Replacements in a minibinder against a DUF3037 domain-containing protein

The target is a DUF3037 domain-containing protein from Paraburkholderia.

Target sequence: MMKHACRYAIVRFMPYVETGEFANVGIVLMSPTAKYFGYRMLDRVRRVTAFFDELDPNIFRKARKTYLDEMTRIGSSIESAFVDAAKGPSANYAKFAFTELVKPRQAIMYADEERVILTDDPAEKLIELFDHYVGRVFATKAYQEREVER

Starting binder sequence: MVKIGDVIISIEKKGKFYSLVLRSRDEDDGDYFPVEGMSFFDLDEAKKAMKIVIKQEKEKAKQ

Structure prediction before any mutation:
């Protein structure tokens, strides 16, 4: 059973610094030993606008697009590091690139603190983390009906 | 390429790398944009992940 150390962060959307209120809107994850980089972002605005009911939805859409563009750019750099063995230790470069992506920023869409988790399947773990932190699957009616039989 | 409701899922080869991409239809303009991406060195791993993503999107589409 092979375990991979994965680095991940929760992507958050905080449109108003004045209150510090935020929503979890995505997960980004990388593992040098598995040569894996992946991310998932919330694709519907309804959860965000339901909480921030005065917010113009385009503010979220633009912030999401900017963050997706950044993840695409950094992901390409990480992918290149995984392929190019002749460029020295590719794991160190991938870690550097991921750290740049998730470093603290003063922006309405940002990554929380970087975390580490072990898994034998990073892609499955990404999906699980998104379902947990963003989807809150454990709190849905469908999930509760399956888990609780009275 | 697999289409499930408003979502398109595909695996694309980019050089020596396999990219699994989920595109979702934008609620505002109707254009598809990448919302989930996974990069794999091994095609078999990309295919395995694609099956998981397809299953999950099918469950969402039932709502």
């Amino acid at each position: 059973m092979m375990k991979h150390a994965c680095r991940y962060a929760i992507v958050r959307f905080m449109p108003y610094v004045e209150t510090g209120e935020f929503a979890n809107v995505g997960i980004v994850l990388m593992s040098p030993t598995a040569k894996y980089f992946g991310y998932r972002m919330l694709d519907r605005v309804r959860r965000v606008t339901a909480f921030f009911d005065e917010l113009d939805p385009n503010i979220f859409r633009k912030a999401r697009k900017t963050y997706l563009d950044e993840m695409t750019r950094i992901g390409s750099s990480i992918e290149s590091a995984f392929v190019d063995a002749a460029k020295g230790p590719s794991a160190n470069y991938a870690k550097f690139a991921f750290t740049e992506l998730v470093k603290p920023r003063q922006a309405i869409m940002y990554a929380d603190e970087e975390r580490v988790i072990l898994t034998d399947d990073p892609a499955e773990k990404l999906i699980e983390l998104f379902d947990h932190y963003v989807g809150r699957v454990f709190a849905t009616k469908a999930y509760q009906e399956r888990e609780v039989e009275r | 390429m697999v289409k499930i409701g408003d979502v398109i899922i595909s695996i694309e080869k980019k050089g020596k790398f396999y990219s699994l991409v989920l595109r979702s239809r934008d609620e505002d303009d109707g254009d598809y944009f990448p919302v989930e991406g996974m990069s794999f060195f091994d095609l078999d791993e990309a295919k395995k992940a694609m099956k998981i993503v397809i299953k999950q999107e099918k469950e969402k589409a039932k709502q």

All structures and binding effects described here are computed predictions, and none is a laboratory measurement.

1. Could D6→E raise the binder's affinity for the target? No, predicted binding stays level. Binder position 6 lies in a loop and only grazes the target's R44. Glutamate extends the same negative charge a little farther but makes no firmer contact, so the starting design stays.

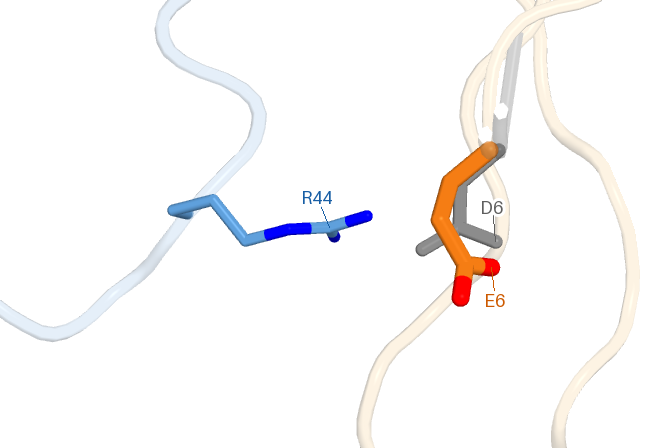
D6→E beside target R44, with the old side chain gray, the new one orange and target residues blue, as in every close-up. Dashes in these pictures mark polar contacts in a single prediction; the description keeps to bonds found in a majority of the models.

2. Does S39→V damage the interface? Yes, binding is predicted to suffer. Binder S39, on strand 4, pairs its backbone with target F37 and hydrogen-bonds to target E79. Valine is branched and has no hydroxyl, so it may fit poorly beside that carboxylate. The variant has no reliable modelled placement, which leaves the cause uncertain, and serine stays.

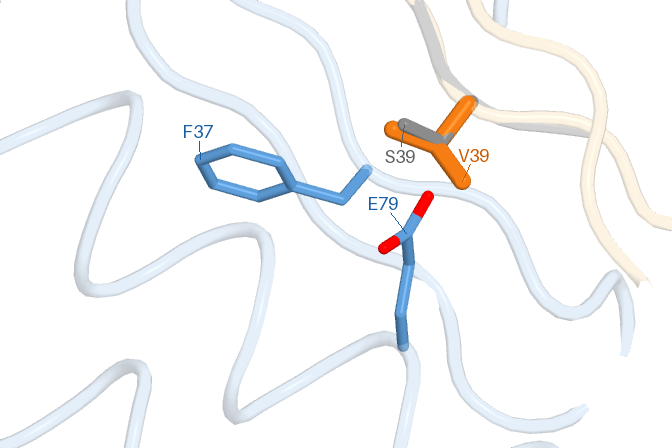
S39→V with target F37 and E79.

3. Does the binder bind better with V35→A/G37→M? Yes, far better by prediction. Both strand 4 positions keep their backbone hydrogen bonds, to target M41 and Y39 respectively. Alanine gives up valine's contact with target D43, while methionine adds a side chain that rests on target F37 and Y39. Elsewhere, the backbone of binder P34 gains a hydrogen bond to target Y39, and binder K48 forms a salt bridge with target D121, though binder E45 also nears that acid. The paired strands may settle together more snugly, but neither replacement can be credited alone. Both are carried forward.

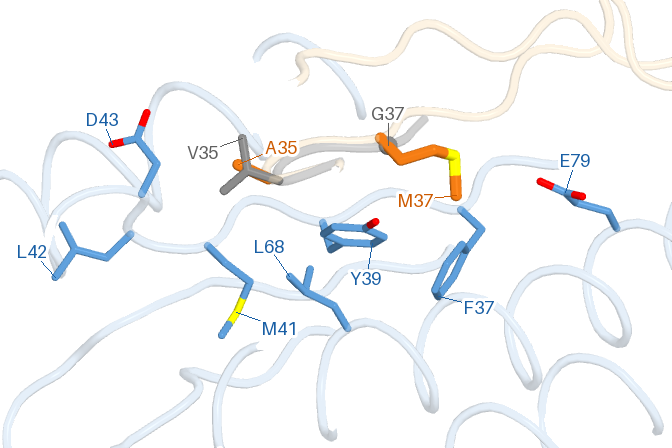
V35→A/G37→M with target F37, Y39, M41, L42, D43, L68 and E79.

4. Does A35→I weaken or strengthen the association? It weakens it greatly in the prediction. Isoleucine keeps the backbone bond to target M41 and adds packing against target M41, L42, D43 and L68. However, binder D26 loses its salt bridge to target R61, binder F33 leaves target D43, and binder P34 loses its bond to target Y39. The larger side chain probably props the surfaces apart, so alanine stays.

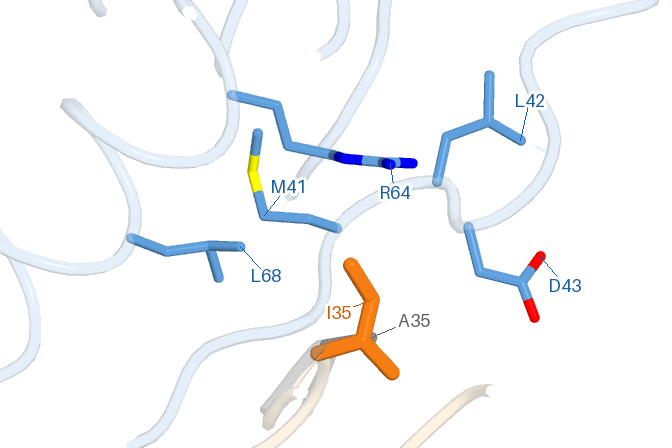
A35→I with target M41, L42, D43, R64 and L68.

5. Could Q56→R give the binder a tighter hold? Yes, the predicted hold is tighter. On binder helix 1, glutamine hydrogen-bonds to target R40 and D131. Arginine loses those bonds and lies against R40, like charge beside like charge, while binder E57 loses its salt bridge to R40. Arginines can stack despite their charge, but these contacts do not readily explain the gain. R56 joins the best design so far.

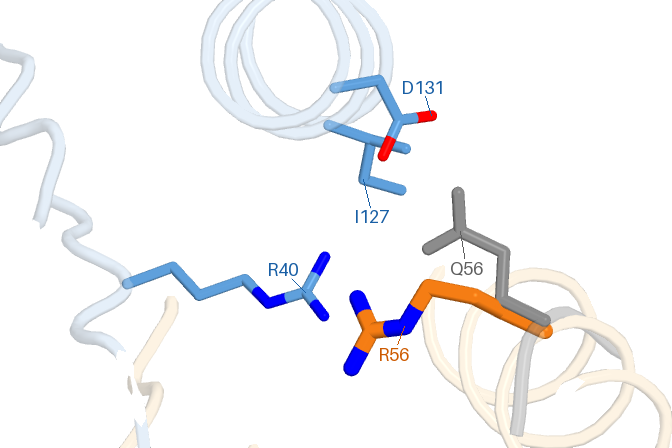
Q56→R with target R40, I127 and D131.

6. If the P34→I/M37→L variant were built, would it beat the best design so far? Probably not; it is predicted to fall short. Both strand 4 positions keep their backbone bonds to target Y39, and leucine touches target F37 and Y39 as methionine does. The changes appear elsewhere: binder S24 and E27 lose contacts with target R44, and binder D28 leaves target R61, while binder D26 and E57 gain polar contacts. A shift in the binder's seating may be responsible, but it cannot be pinned on either replacement. Neither is kept.

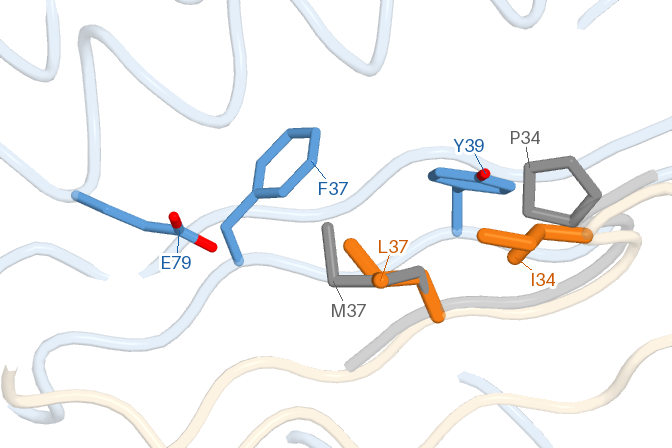
P34→I/M37→L with target F37, Y39 and E79.

7. Could K16→R/F17→V boost affinity for the target? No, computed binding stays level. Binder K16, in a loop, and F17, on strand 3, both rest on the target helix at V83. Arginine only brushes V83, and valine keeps just the contact with target E79. Binder S39 trades its hydrogen bond to E79 for one to the backbone of target F37, suggesting that the E79 bond is not indispensable. The pair is set aside.

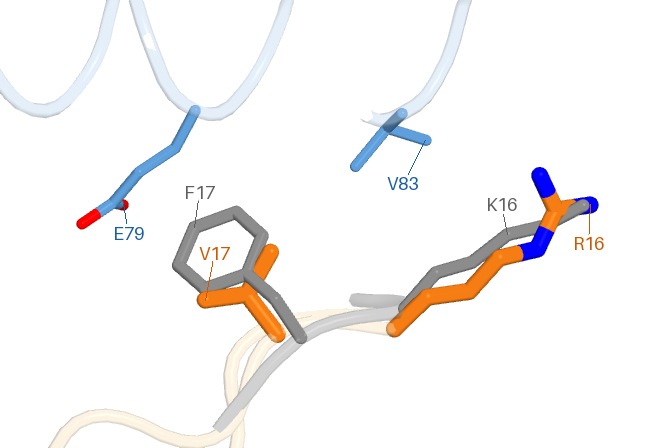
K16→R/F17→V with target E79 and V83.

8. Does F33→G harm the interface? Yes, predicted binding suffers badly. The ring of binder F33, on strand 4, lies against target D43, R64 and L68. Glycine removes that packing and makes the strand more flexible, and either could matter. This is an inference, since the variant cannot be placed on the target with confidence. Phenylalanine stays.

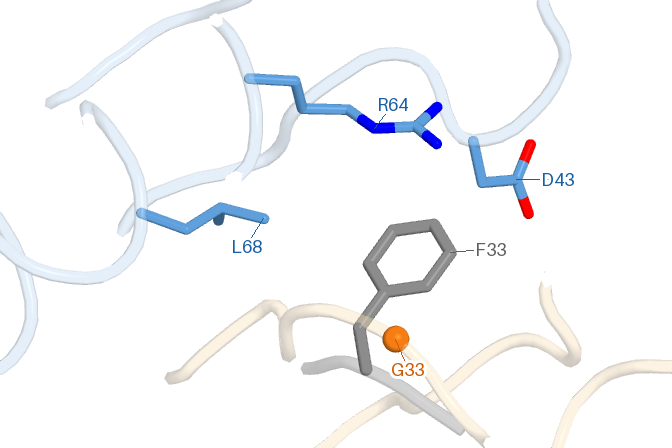
F33→G, overlaid on the earlier design's pose, with target D43, R64 and L68.

9. Does the binder bind better with M38→H? Yes, it is predicted to bind better. From strand 4, methionine reaches target Y36 and the helix residues A123, L126 and I127. Histidine keeps all of these but L126 and adds a hydrogen bond to Y36, while binder I52 eases away from I127. A ring that both packs and hydrogen-bonds seems to suit a greasy site bordered by a tyrosine. H38 is carried forward.

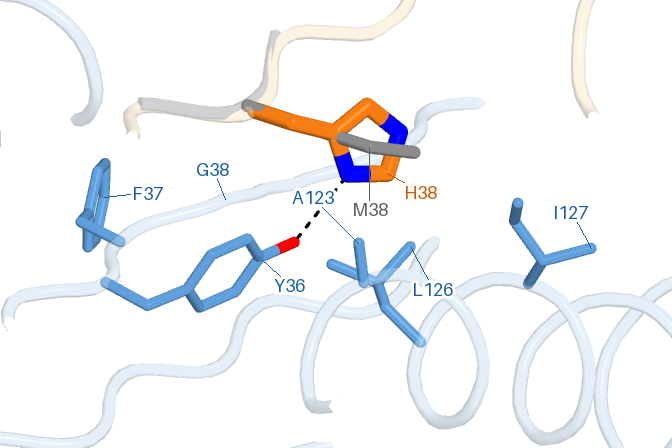
M38→H with target Y36, F37, G38, A123, L126 and I127.

10. Does R25→K weaken or strengthen the association? It does neither in the prediction. This strand 3 residue bonds to target R44 through its backbone, which lysine does equally well. That probably explains the indifference, and arginine stays.

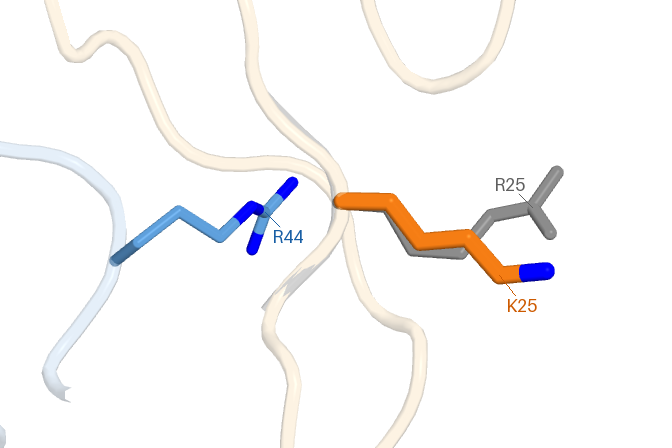
R25→K with target R44.

11. Could D6→T/R56→D tighten the binder's hold? No, the predicted hold stays similar. Threonine in the binder loop gains a hydrogen bond to target R44. Aspartate on helix 1 forms a salt bridge with target R40 but also sits near the negative target D131, so attraction and repulsion may offset each other. The trial does not separate the two replacements, and neither is kept.

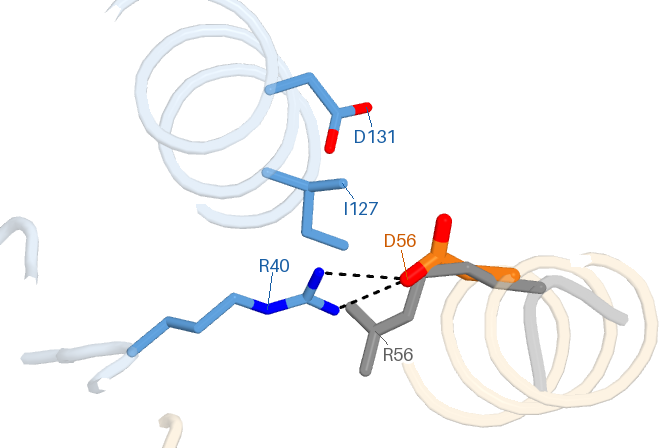
R56→D with target R40, I127 and D131.

12. Would the F17→P variant, if built, beat the best design so far? Probably not; they are predicted to be even. Binder F17 now touches target E79, F82 and V83, whereas proline reaches only E79. Binder F41 picks up contact with F82, perhaps making up for the missing ring. F17 stays.

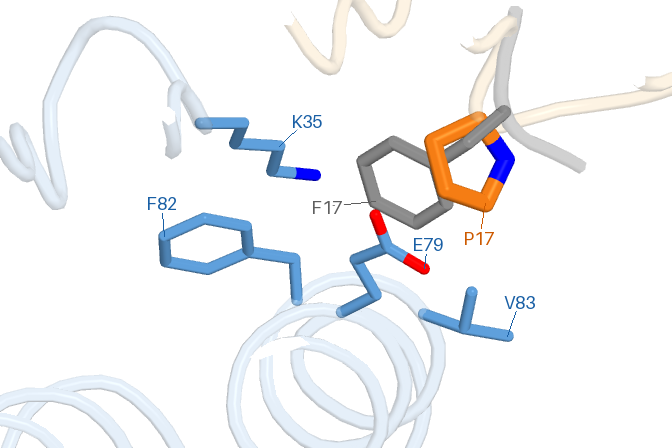
F17→P with target K35, E79, F82 and V83.

13. Could D28→H/I52→Q raise affinity? No, binding is expected to stay level. In the binder loop, histidine rests on target R61 just as aspartate does. On helix 1, glutamine packs against target E124 and I127, which isoleucine only skims. The added contact brings no evident benefit, and the pair is dropped.

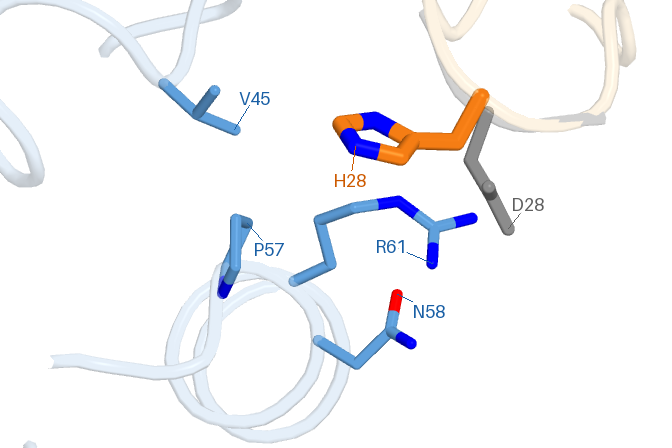
D28→H with target V45, P57, N58 and R61.

14. Does M37→R damage the interface? No, predicted binding holds. Arginine keeps the backbone pairing and side-chain packing with target Y39 but loses methionine's contact with target F37. Its long aliphatic stem may stand in for methionine along the tyrosine, and the F37 contact appears dispensable. Methionine stays.

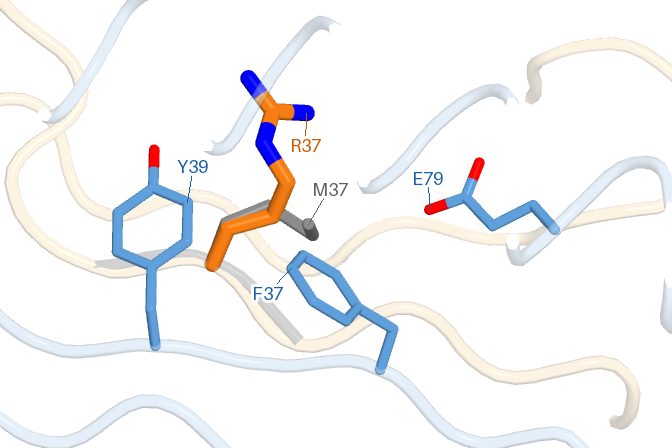
M37→R with target F37, Y39 and E79.

15. Does the binder bind better with K16→Y? No, about the same by prediction. Tyrosine rests on target V83 as lysine does and finds no new partner. This loop position seems to need neither a charge nor a ring, and lysine stays.

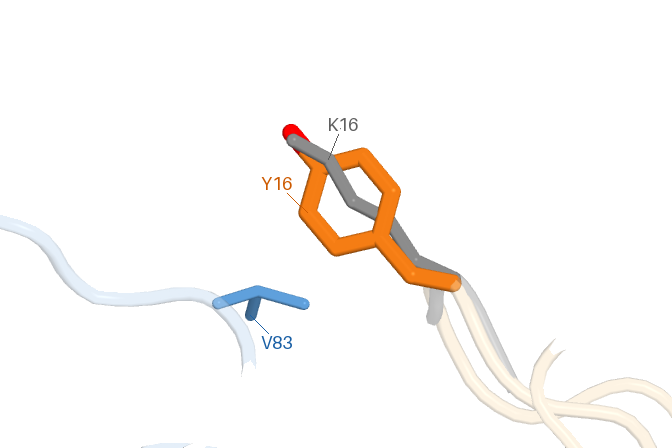
K16→Y with target V83.

16. Does F17→K weaken or strengthen the association? Neither, as modelled. Lysine gains a salt bridge with target E79 but gives up target F82 and V83, and binder F41 again takes up contact with F82. Since valine and proline are also tolerated here without such a bridge, position 17 appears to contribute little. The replacement is not kept.

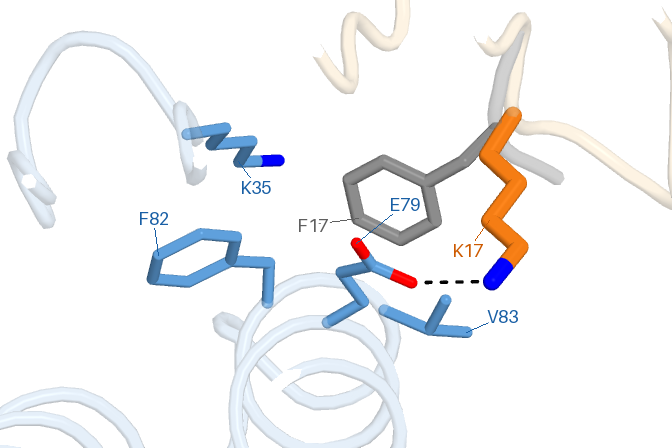
F17→K with target K35, E79, F82 and V83.

17. Could D28→Y/V53→L give a tighter hold? No, the computed hold stays similar. Tyrosine spreads from target R61 onto V45 and P57, while leucine on helix 1 only grazes target I127, as valine does. Binder E27 gains contact with target V45 and binder D29 a salt bridge to R61, but binder H38 leaves I127 and binder R56 leaves target R40. Gains and losses may cancel, and the pair is set aside.

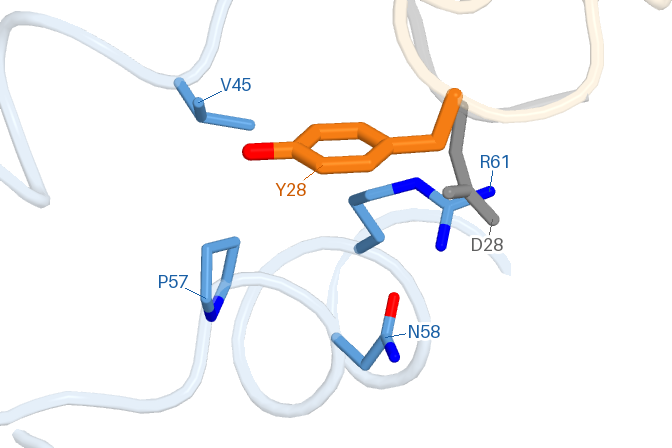
D28→Y with target V45, P57, N58 and R61.

18. If built, would the K60→R variant beat the best design so far? Probably not; the prediction has them even. On binder helix 1, lysine sits near the positive target R40. Arginine adds a salt bridge with target D43 but also approaches target R44, so the extra repulsion may cancel the attraction. Lysine stays.

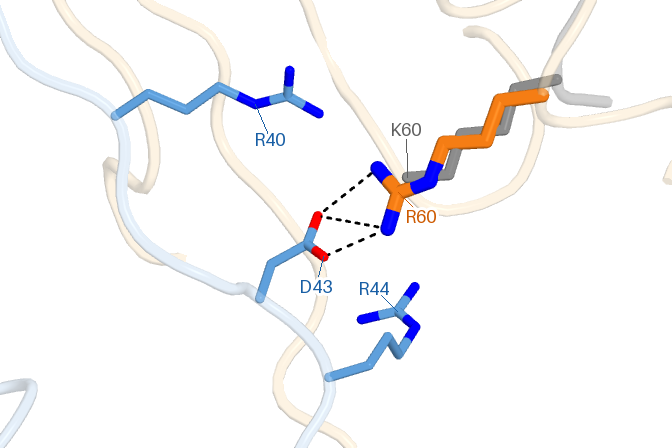
K60→R with target R40, D43 and R44.

The best design overall carries V35→A/G37→M/M38→H/Q56→R. It is predicted to bind far better than the starting design, and its interface is modelled with confidence.

Final binder sequence: MVKIGDVIISIEKKGKFYSLVLRSRDEDDGDYFPAEMHSFFDLDEAKKAMKIVIKREKEKAKQ

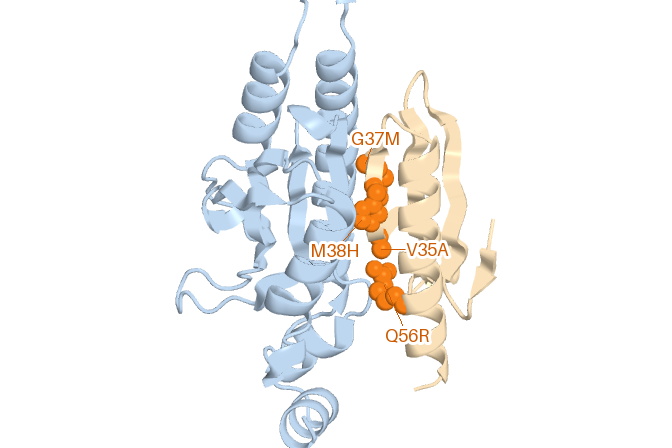
The final complex, with the target pale blue, the binder pale orange and side chains that differ from the start shown as orange spheres.

The predictions favor a binder whose strand 4 lies close along the target strand from F37 to M41, paired through the backbones of binder positions 35, 37 and 39. Along that strand they favor the F33 ring against target R64 and L68, and a small alanine at 35 together with a long side chain at 37, either methionine or arginine, over target Y39. Position 38 does best with histidine, which packs and hydrogen-bonds at target Y36, and position 39 with a small, polar serine beside target E79. On helix 1, arginine is favored over glutamine at 56, for reasons the contacts leave unclear.

The changes to avoid are stripping the ring from 33, crowding 35 with isoleucine, putting valine at 39 and combining P34→I with M37→L. Binder positions 6, 16, 17, 25, 28, 52, 53 and 60 tolerate the replacements tried, some only tested in pairs. Extra contacts or salt bridges at those positions bring no predicted gain, so the close fit of the central strand appears to matter most.